# Side-chain replacements in a nanobody against an eL8/eL30 family protein

The target is a ribosomal protein eL8/eL30/eS12/Gadd45 domain-containing protein from Bacillota. The site is a largely helical surface, with a hydrophobic patch bordered by glutamines and basic residues.

Target sequence: MINQTTKILQLLGLIRRAGQLVTGEGDVIKAMQQQQTRLVFLAADAGAATQKKFRDKANTYQVTLCEDFTRLELSQALGQSRSSVAITQAGFTKKLLQLLEQTN

Starting nanobody: EVQLLESGGGEVQPGGSLRLSCAASGFTFSGSWASWYRQAPGKQREWVSVILSDEMTFYAESVKGRFTISRDNAKNTLYLQMSSLRAEDTAVYYCAKFSKWPYEGRDYWGQGTLVTVKP

Co-folded model of the target and the binder:
Amino acid sequence: MINQTTKILQLLGLIRRAGQLVTGEGDVIKAMQQQQTRLVFLAADAGAATQKKFRDKANTYQVTLCEDFTRLELSQALGQSRSSVAITQAGFTKKLLQLLEQTN
Amino acid sequence: EVQLLESGGGEVQPGGSLRLSCAASGFTFSGSWASWYRQAPGKQREWVSVILSDEMTFYAESVKGRFTISRDNAKNTLYLQMSSLRAEDTAVYYCAKFSKWPYEGRDYWGQGTLVTVKP
Repeated sequence: MINQTTKILQLLGLIRRAGQLVTGEGDVIKAMQQQQTRLVFLAADAGAATQKKFRDKANTYQVTLCEDFTRLELSQALGQSRSSVAITQAGFTKKLLQLLEQTN
Repeated sequence: EVQLLESGGGEVQPGGSLRLSCAASGFTFSGSWASWYRQAPGKQREWVSVILSDEMTFYAESVKGRFTISRDNAKNTLYLQMSSLRAEDTAVYYCAKFSKWPYEGRDYWGQGTLVTVKP
């Protein structure tokens, strides 16, 4: 049986193939500023300055920030080295939020 | 060998309906993720819908409420029921099977089936 953490990571890979997320710190911050995303993932092992920047931006633009996954986990899910991801599709966002609630 | 073969395309009037099928061989849909994509003339291929191994379904906003993805595991066939068709739905529709992890394999695509919605 696949746990909810694995489902979240696998779904990120699918969402990327669907073209329904953006990656890269600049593009993710831009997506928050332009209200194109309600859910952002930031690597749990990001540096303190980066964590503060993303937490401040997420608070300012009312975006949910998930810091539950390491850079390695996010990178493996996406097939590229990445530390931040913004989900840009409402259906996938809703499902990811449901899965995240179930892990708590 | 993994193969995906789409069928069911054709010409319809606006507001009409079509059902697309995708027959799979070389793997079983019951444990896989399966998707529909489309490519209109002169445009990039775009995602339409996906069904996950646990039967959860997701749709692009442009088709939500009009298209329904489903799977028949006994026939190893993926379906896309299209209704309330519009001219902008004219495209070649592709069936795809995706690996759950990028490092565990490759994605597979069918050759496509043409849907034309006449003005």

Numbering runs sequentially along each chain, without an antibody scheme. At the start, nanobody W33, W47, V50, F58 and F98 cover the patch around target L14, A18 and F92, while CDR3 engages target R17 and reaches toward Q76 to G79. All structures and outcomes here are computed predictions, and none has been tested experimentally.

## 1. V50I

V50, in the nanobody's CDR2, rests against target L14 and F92. With isoleucine, predicted affinity is essentially unchanged. I50 touches the same pair, so its extra carbon seems to add little, and valine stays.

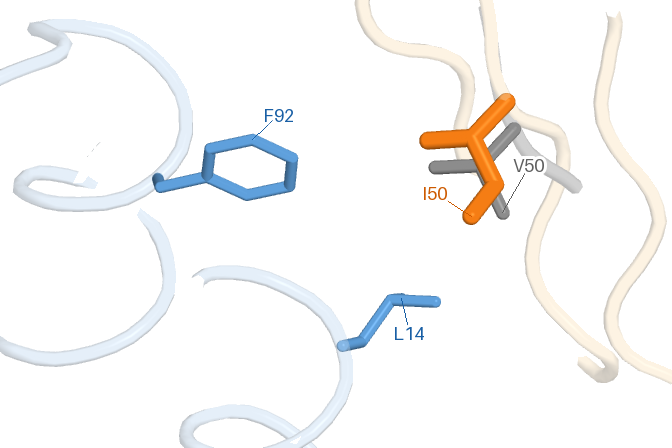
V50I beside target L14 and F92, with the old side chain gray, the new one orange and target residues blue. Dashes in these pictures mark polar contacts in a single prediction; the text counts only contacts that most of the models share.

## 2. F98T, S99E, K100S

In CDR3, F98 lies against target L14 and R17, S99 hydrogen-bonds to R17 through both backbone and side chain, and K100 touches target Q10. The replacements are predicted to impair binding and are dropped. Contacts with L14 and Q10 survive, but these positions now hold R17 only by the backbone bond, and nanobody P102 and Y103 lose their packing. A looser loop is the likely cause.

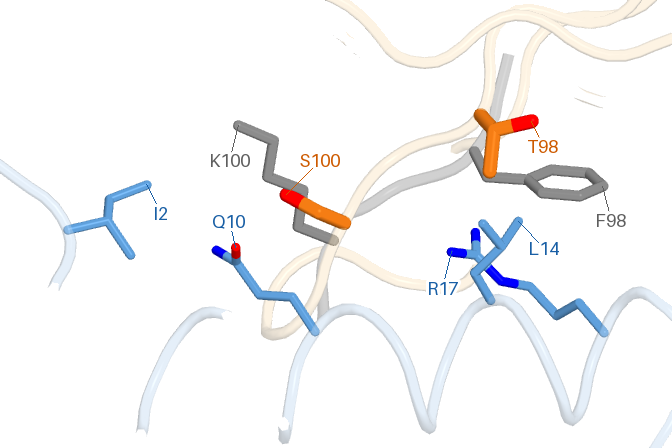
F98T and K100S with target Q10, L14 and R17.

## 3. Y103A

Y103 in CDR3 leans on target Q76. Cutting it to alanine leaves the design level by the score, and tyrosine is retained. A103 has no lasting contact, which suggests that the ring contributes little.

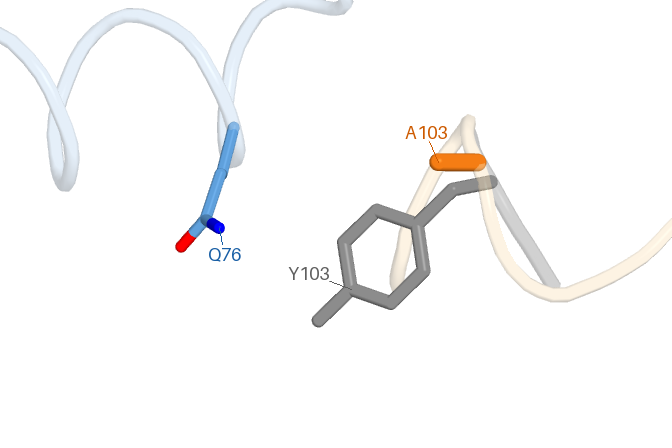
Y103A next to target Q76.

## 4. W33Y, L52F, P102Q

W33 in CDR1 covers target Q10, L11 and L14, L52 in CDR2 grazes those two leucines, and P102 in CDR3 meets target A77 and G79. This design is less likely to bind, by the model, and is set aside. F52 reaches target L11, F92 and K95, and Q102 hydrogen-bonds to target R16 and the G13 backbone. However, Y33 keeps only L14, which nanobody V50 no longer touches. The lost packing may outweigh the gains.

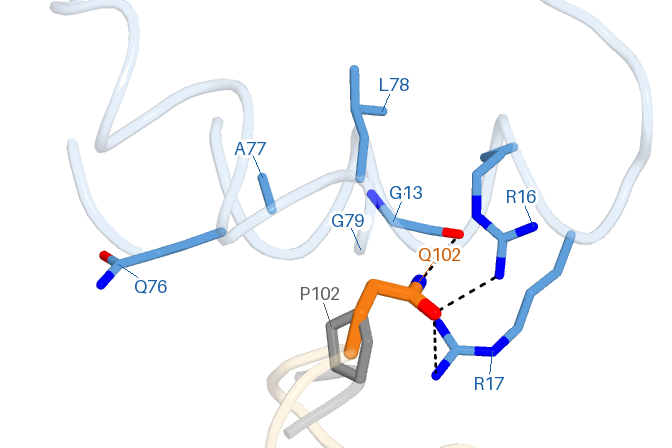
P102Q among target G13, R16, R17 and Q76 to G79.

## 5. S35W, F98Y, D107W

S35 in CDR1 just reaches target L14, F98 contacts L14 and R17, and D107 in CDR3 forms a salt bridge with that arginine. Predicted affinity is far lower, and the design is discarded. The model cannot place this nanobody reliably, so there are no new contacts to read. Crowding and the missing negative charge are both plausible causes.

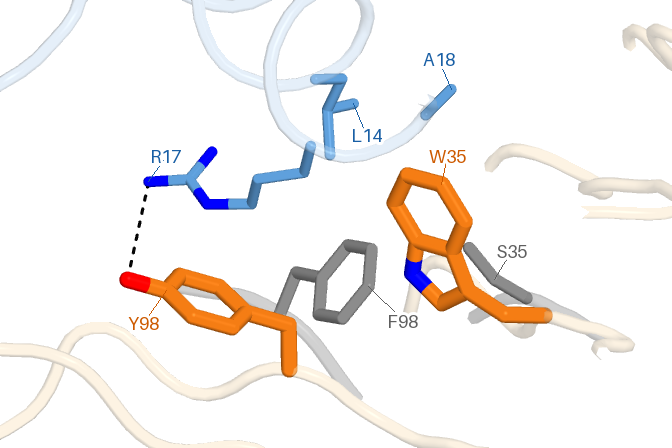
S35W and F98Y near target L14, R17 and A18.

## 6. A34M

A34 in CDR1 makes no sustained contact with the target. Methionine is predicted to improve binding and is carried forward. M34 has no such contact either, so the interface does not explain the gain. This position usually faces the nanobody's core, where better filling might steady CDR1.

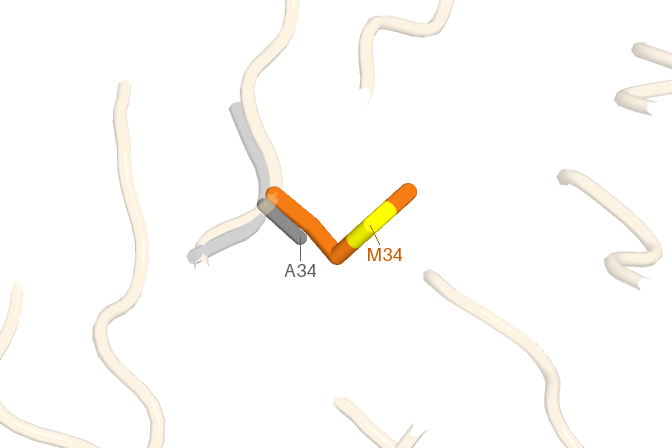
A34M, with no target residue near enough to be drawn.

## 7. V50L, F58L, Y59S

In CDR2, V50 touches target L14 and F92, F58 lies over target G91, F92 and K95, and the Y59 backbone hydrogen-bonds to target Q89. The result is inferior by the score to the best design so far and is not kept. L50 preserves its contacts, but L58 loses K95 and S59 loses the hydrogen bond. Either loss could matter.

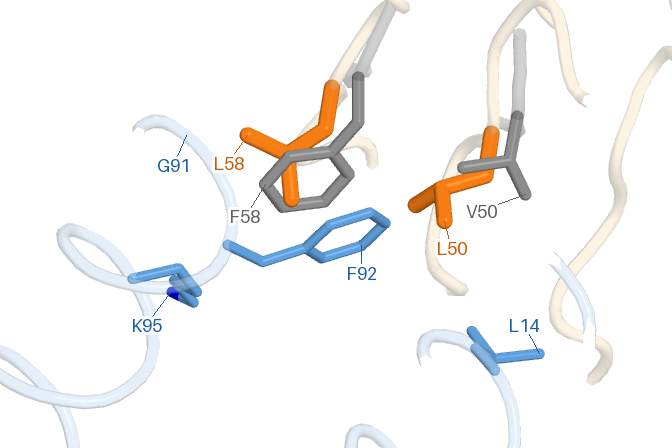
V50L and F58L against target L14, G91, F92 and K95.

## 8. F98W

Nanobody F98 sits against target L14 and R17. Tryptophan gives lower predicted affinity, so phenylalanine remains. The larger ring also reaches target A18, but neighboring nanobody S99 loses its side-chain hydrogen bond to R17. The added bulk probably disturbs the fit around the arginine.

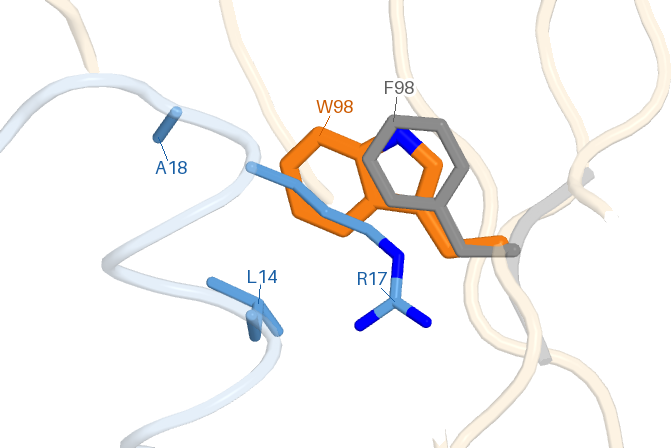
F98W with target L14, R17 and A18.

## 9. K100L

K100 in CDR3 runs alongside target Q10. With leucine the design is about as likely to bind, by the model, and lysine stays. L100 makes the same contact, so the positive charge appears unnecessary.

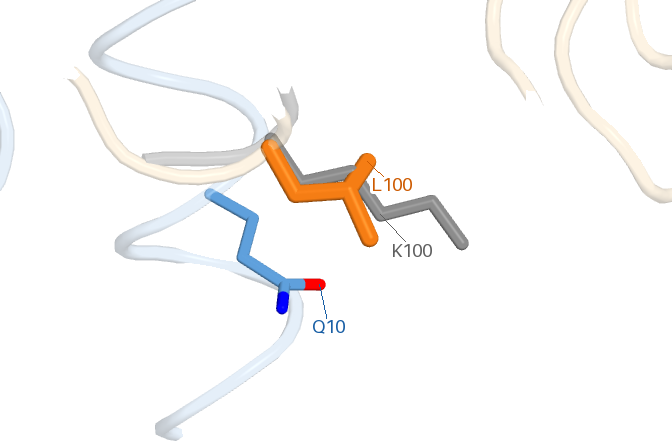
K100L beside target Q10.

## 10. Y103T

In the best design so far, nanobody Y103 only brushes target Q76. Threonine makes no appreciable difference to predicted binding and is not adopted. Like alanine, it finds no stable partner, again suggesting a peripheral position.

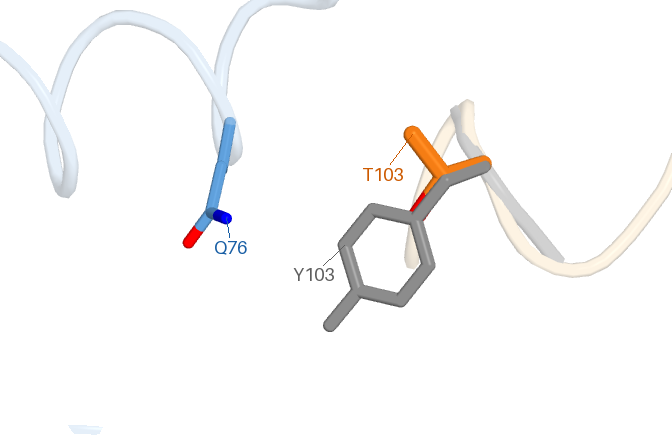
Y103T near target Q76.

## 11. V50Y

Nanobody V50 offers target L14 and F92 a small, purely hydrophobic contact. With tyrosine, predicted affinity is higher, and the replacement joins A34M. Y50 keeps both partners, adds target A18, and hydrogen-bonds to the backbone at L14 and A18. Nanobody F58 also gains target L11. The likely advantage over isoleucine is a ring that spans the patch and delivers a hydroxyl to the main chain.

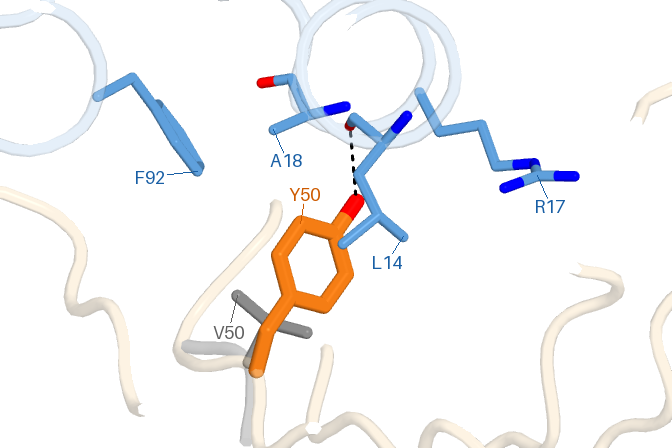
V50Y with target L14, R17, A18 and F92.

## 12. Y59L, S99G, D107P

Nanobody Y59 bonds through its backbone to target Q89, while S99 and D107 hold target R17 by hydrogen bonds and a salt bridge. The design is far inferior by the score and is dropped. L59 keeps its bond, but G99 and P107 all but release R17. CDR3 rearranges, with E104 taking up a salt bridge to R17 and P102 leaving target A77 and G79. The substitute bridge apparently cannot make up for the original network.

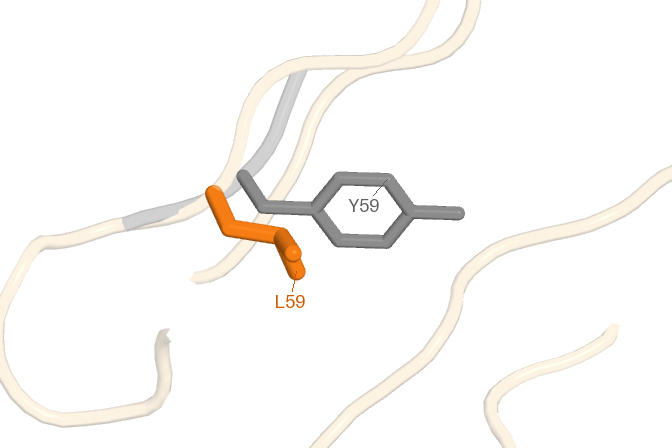
Y59L, with no target residue close enough to appear.

## 13. W33T, Y50F, F58L

Nanobody W33 covers target Q10 and L14, Y50 bonds to the target backbone at L14 and A18, and F58 contacts target L11, F92 and K95. These replacements are predicted to impair binding severely, and none is kept. F50 packs as tyrosine does but lacks the hydrogen bonds, T33 retains only L14, and L58 only F92. The salt bridge from nanobody D54 to target K7 also disappears. Several losses probably add up.

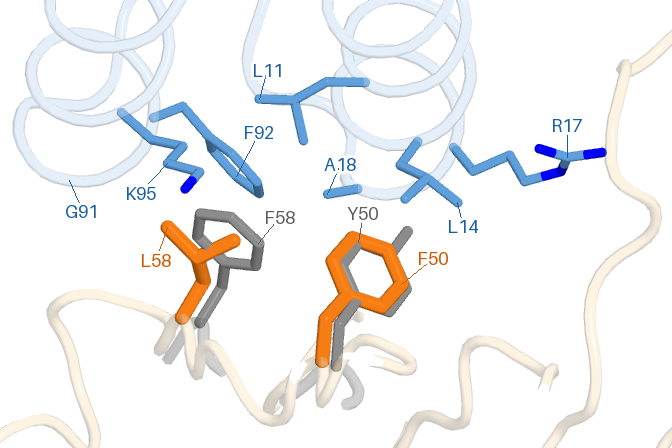
Y50F and F58L amid target L11, L14, A18, F92 and K95.

## 14. F98L

The ring of nanobody F98 touches target L14 and R17. Leucine leaves predicted affinity about the same, so the best design so far stands. L98 contacts only L14, which suggests that the ring's packing on R17 is dispensable.

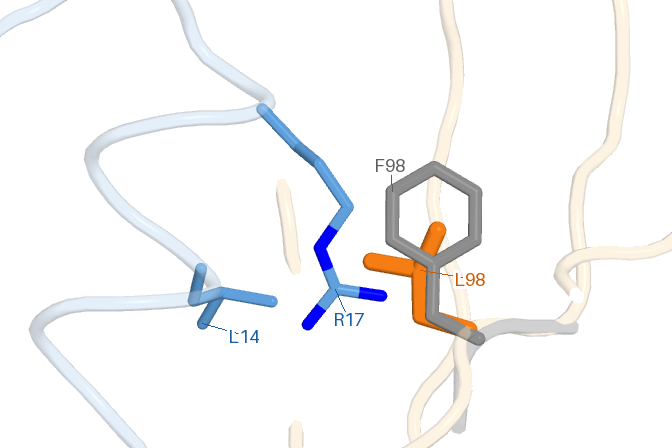
F98L beside target L14 and R17.

## 15. P102D

P102 in CDR3 nestles against target A77 and G79. With aspartate the design is much less likely to bind, by the model, and is rejected. D102 finds no steady partner, nanobody S99 loses its bonds to target R17, and nanobody D54 parts from target K7. A carboxylate is costly to strip of water, and it may displace the loop from this surface.

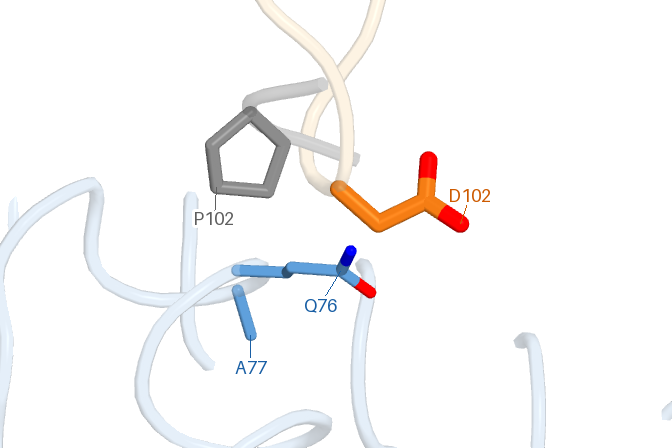
P102D near target Q76 and A77, with the old nanobody laid onto the new pose.

## 16. M56D, F98L, P102V

M56 in CDR2 lies along target K95, F98 touches target L14 and R17, and P102 meets target A77 and G79. This design is superior by the score, and all three replacements are carried forward. D56 forms a salt bridge with K95, L98 keeps L14, and V102 settles on target G13. Since F98L alone is neutral, the gain probably comes from the charge pair, the valine or both.

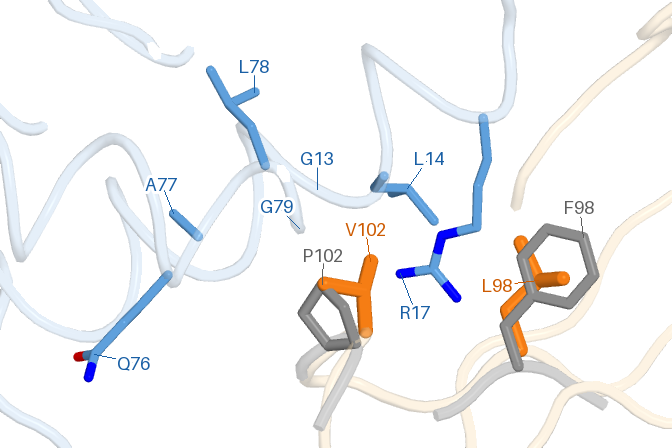
P102V and F98L with target G13, L14, R17 and Q76 to G79.

## 17. S99Q

Nanobody S99 holds target R17 through backbone and side chain. Glutamine is comparable by the score, and serine stays. Q99 keeps only the backbone bond, and nanobody V102 slips off target G13. In this setting the backbone bond seems to be enough.

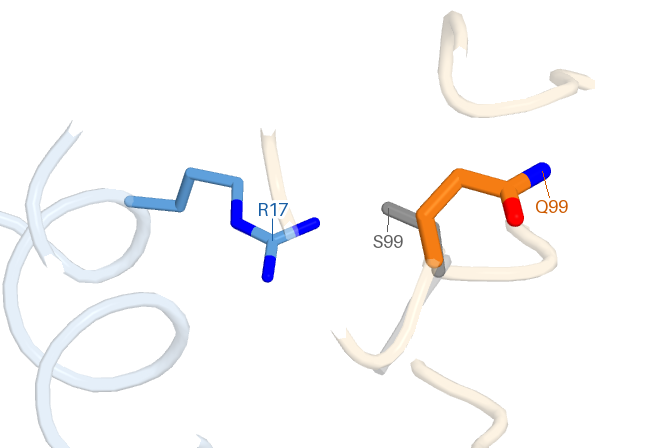
S99Q next to target R17.

## 18. F58S, L98F, Y103F

Nanobody F58 covers target G91, F92 and K95, L98 touches target L14, and Y103 meets target Q76. Predicted affinity is much lower, and the design is discarded. S58 retains only F92, F98 contacts target R17 in place of L14, and F103 stays on Q76. Nanobody Y50 also loses its hydrogen bonds. Earlier tolerance of phenylalanine at 98 and of changes at 103 points to F58S, although it is not tested alone.

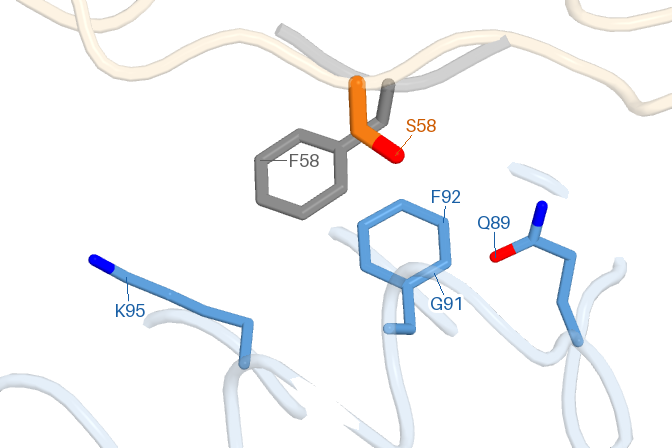
F58S with target Q89, G91, F92 and K95.

## The best design and what the target wants

Design 16 is the best overall. It carries A34M, V50Y, M56D, F98L and P102V, and its predicted affinity is far higher than that of the start.

Final nanobody: EVQLLESGGGEVQPGGSLRLSCAASGFTFSGSWMSWYRQAPGKQREWVSYILSDEDTFYAESVKGRFTISRDNAKNTLYLQMSSLRAEDTAVYYCAKLSKWVYEGRDYWGQGTLVTVKP

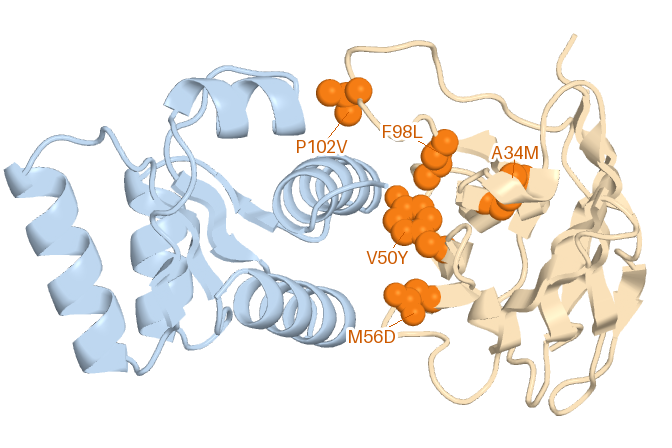
The final complex, with the target pale blue, the nanobody pale orange and side chains that differ from the start as orange spheres.

The predictions favor an aromatic cover over target L14, A18 and F92, supplied by nanobody W33, W47, Y50 and F58. The clearest case is tyrosine at 50, which combines packing with hydrogen bonds to the target backbone. They also favor holding target R17 with the backbone of nanobody residue 99 and an acid at 107. At the rim, nanobody D54 and D56 complement target K7 and K95, though their separate contributions are unknown.

Elsewhere on the nanobody, the model prefers methionine to alanine at 34, accepts leucine or phenylalanine at 98 and compact, nonpolar proline or valine at 102, and is tolerant at 100 and 103. It disfavors tryptophan at 98 and especially aspartate at 102. Combined replacements also argue against shrinking the aromatics at 33 and 58 or dismantling the network around target R17, even when new contacts appear in exchange.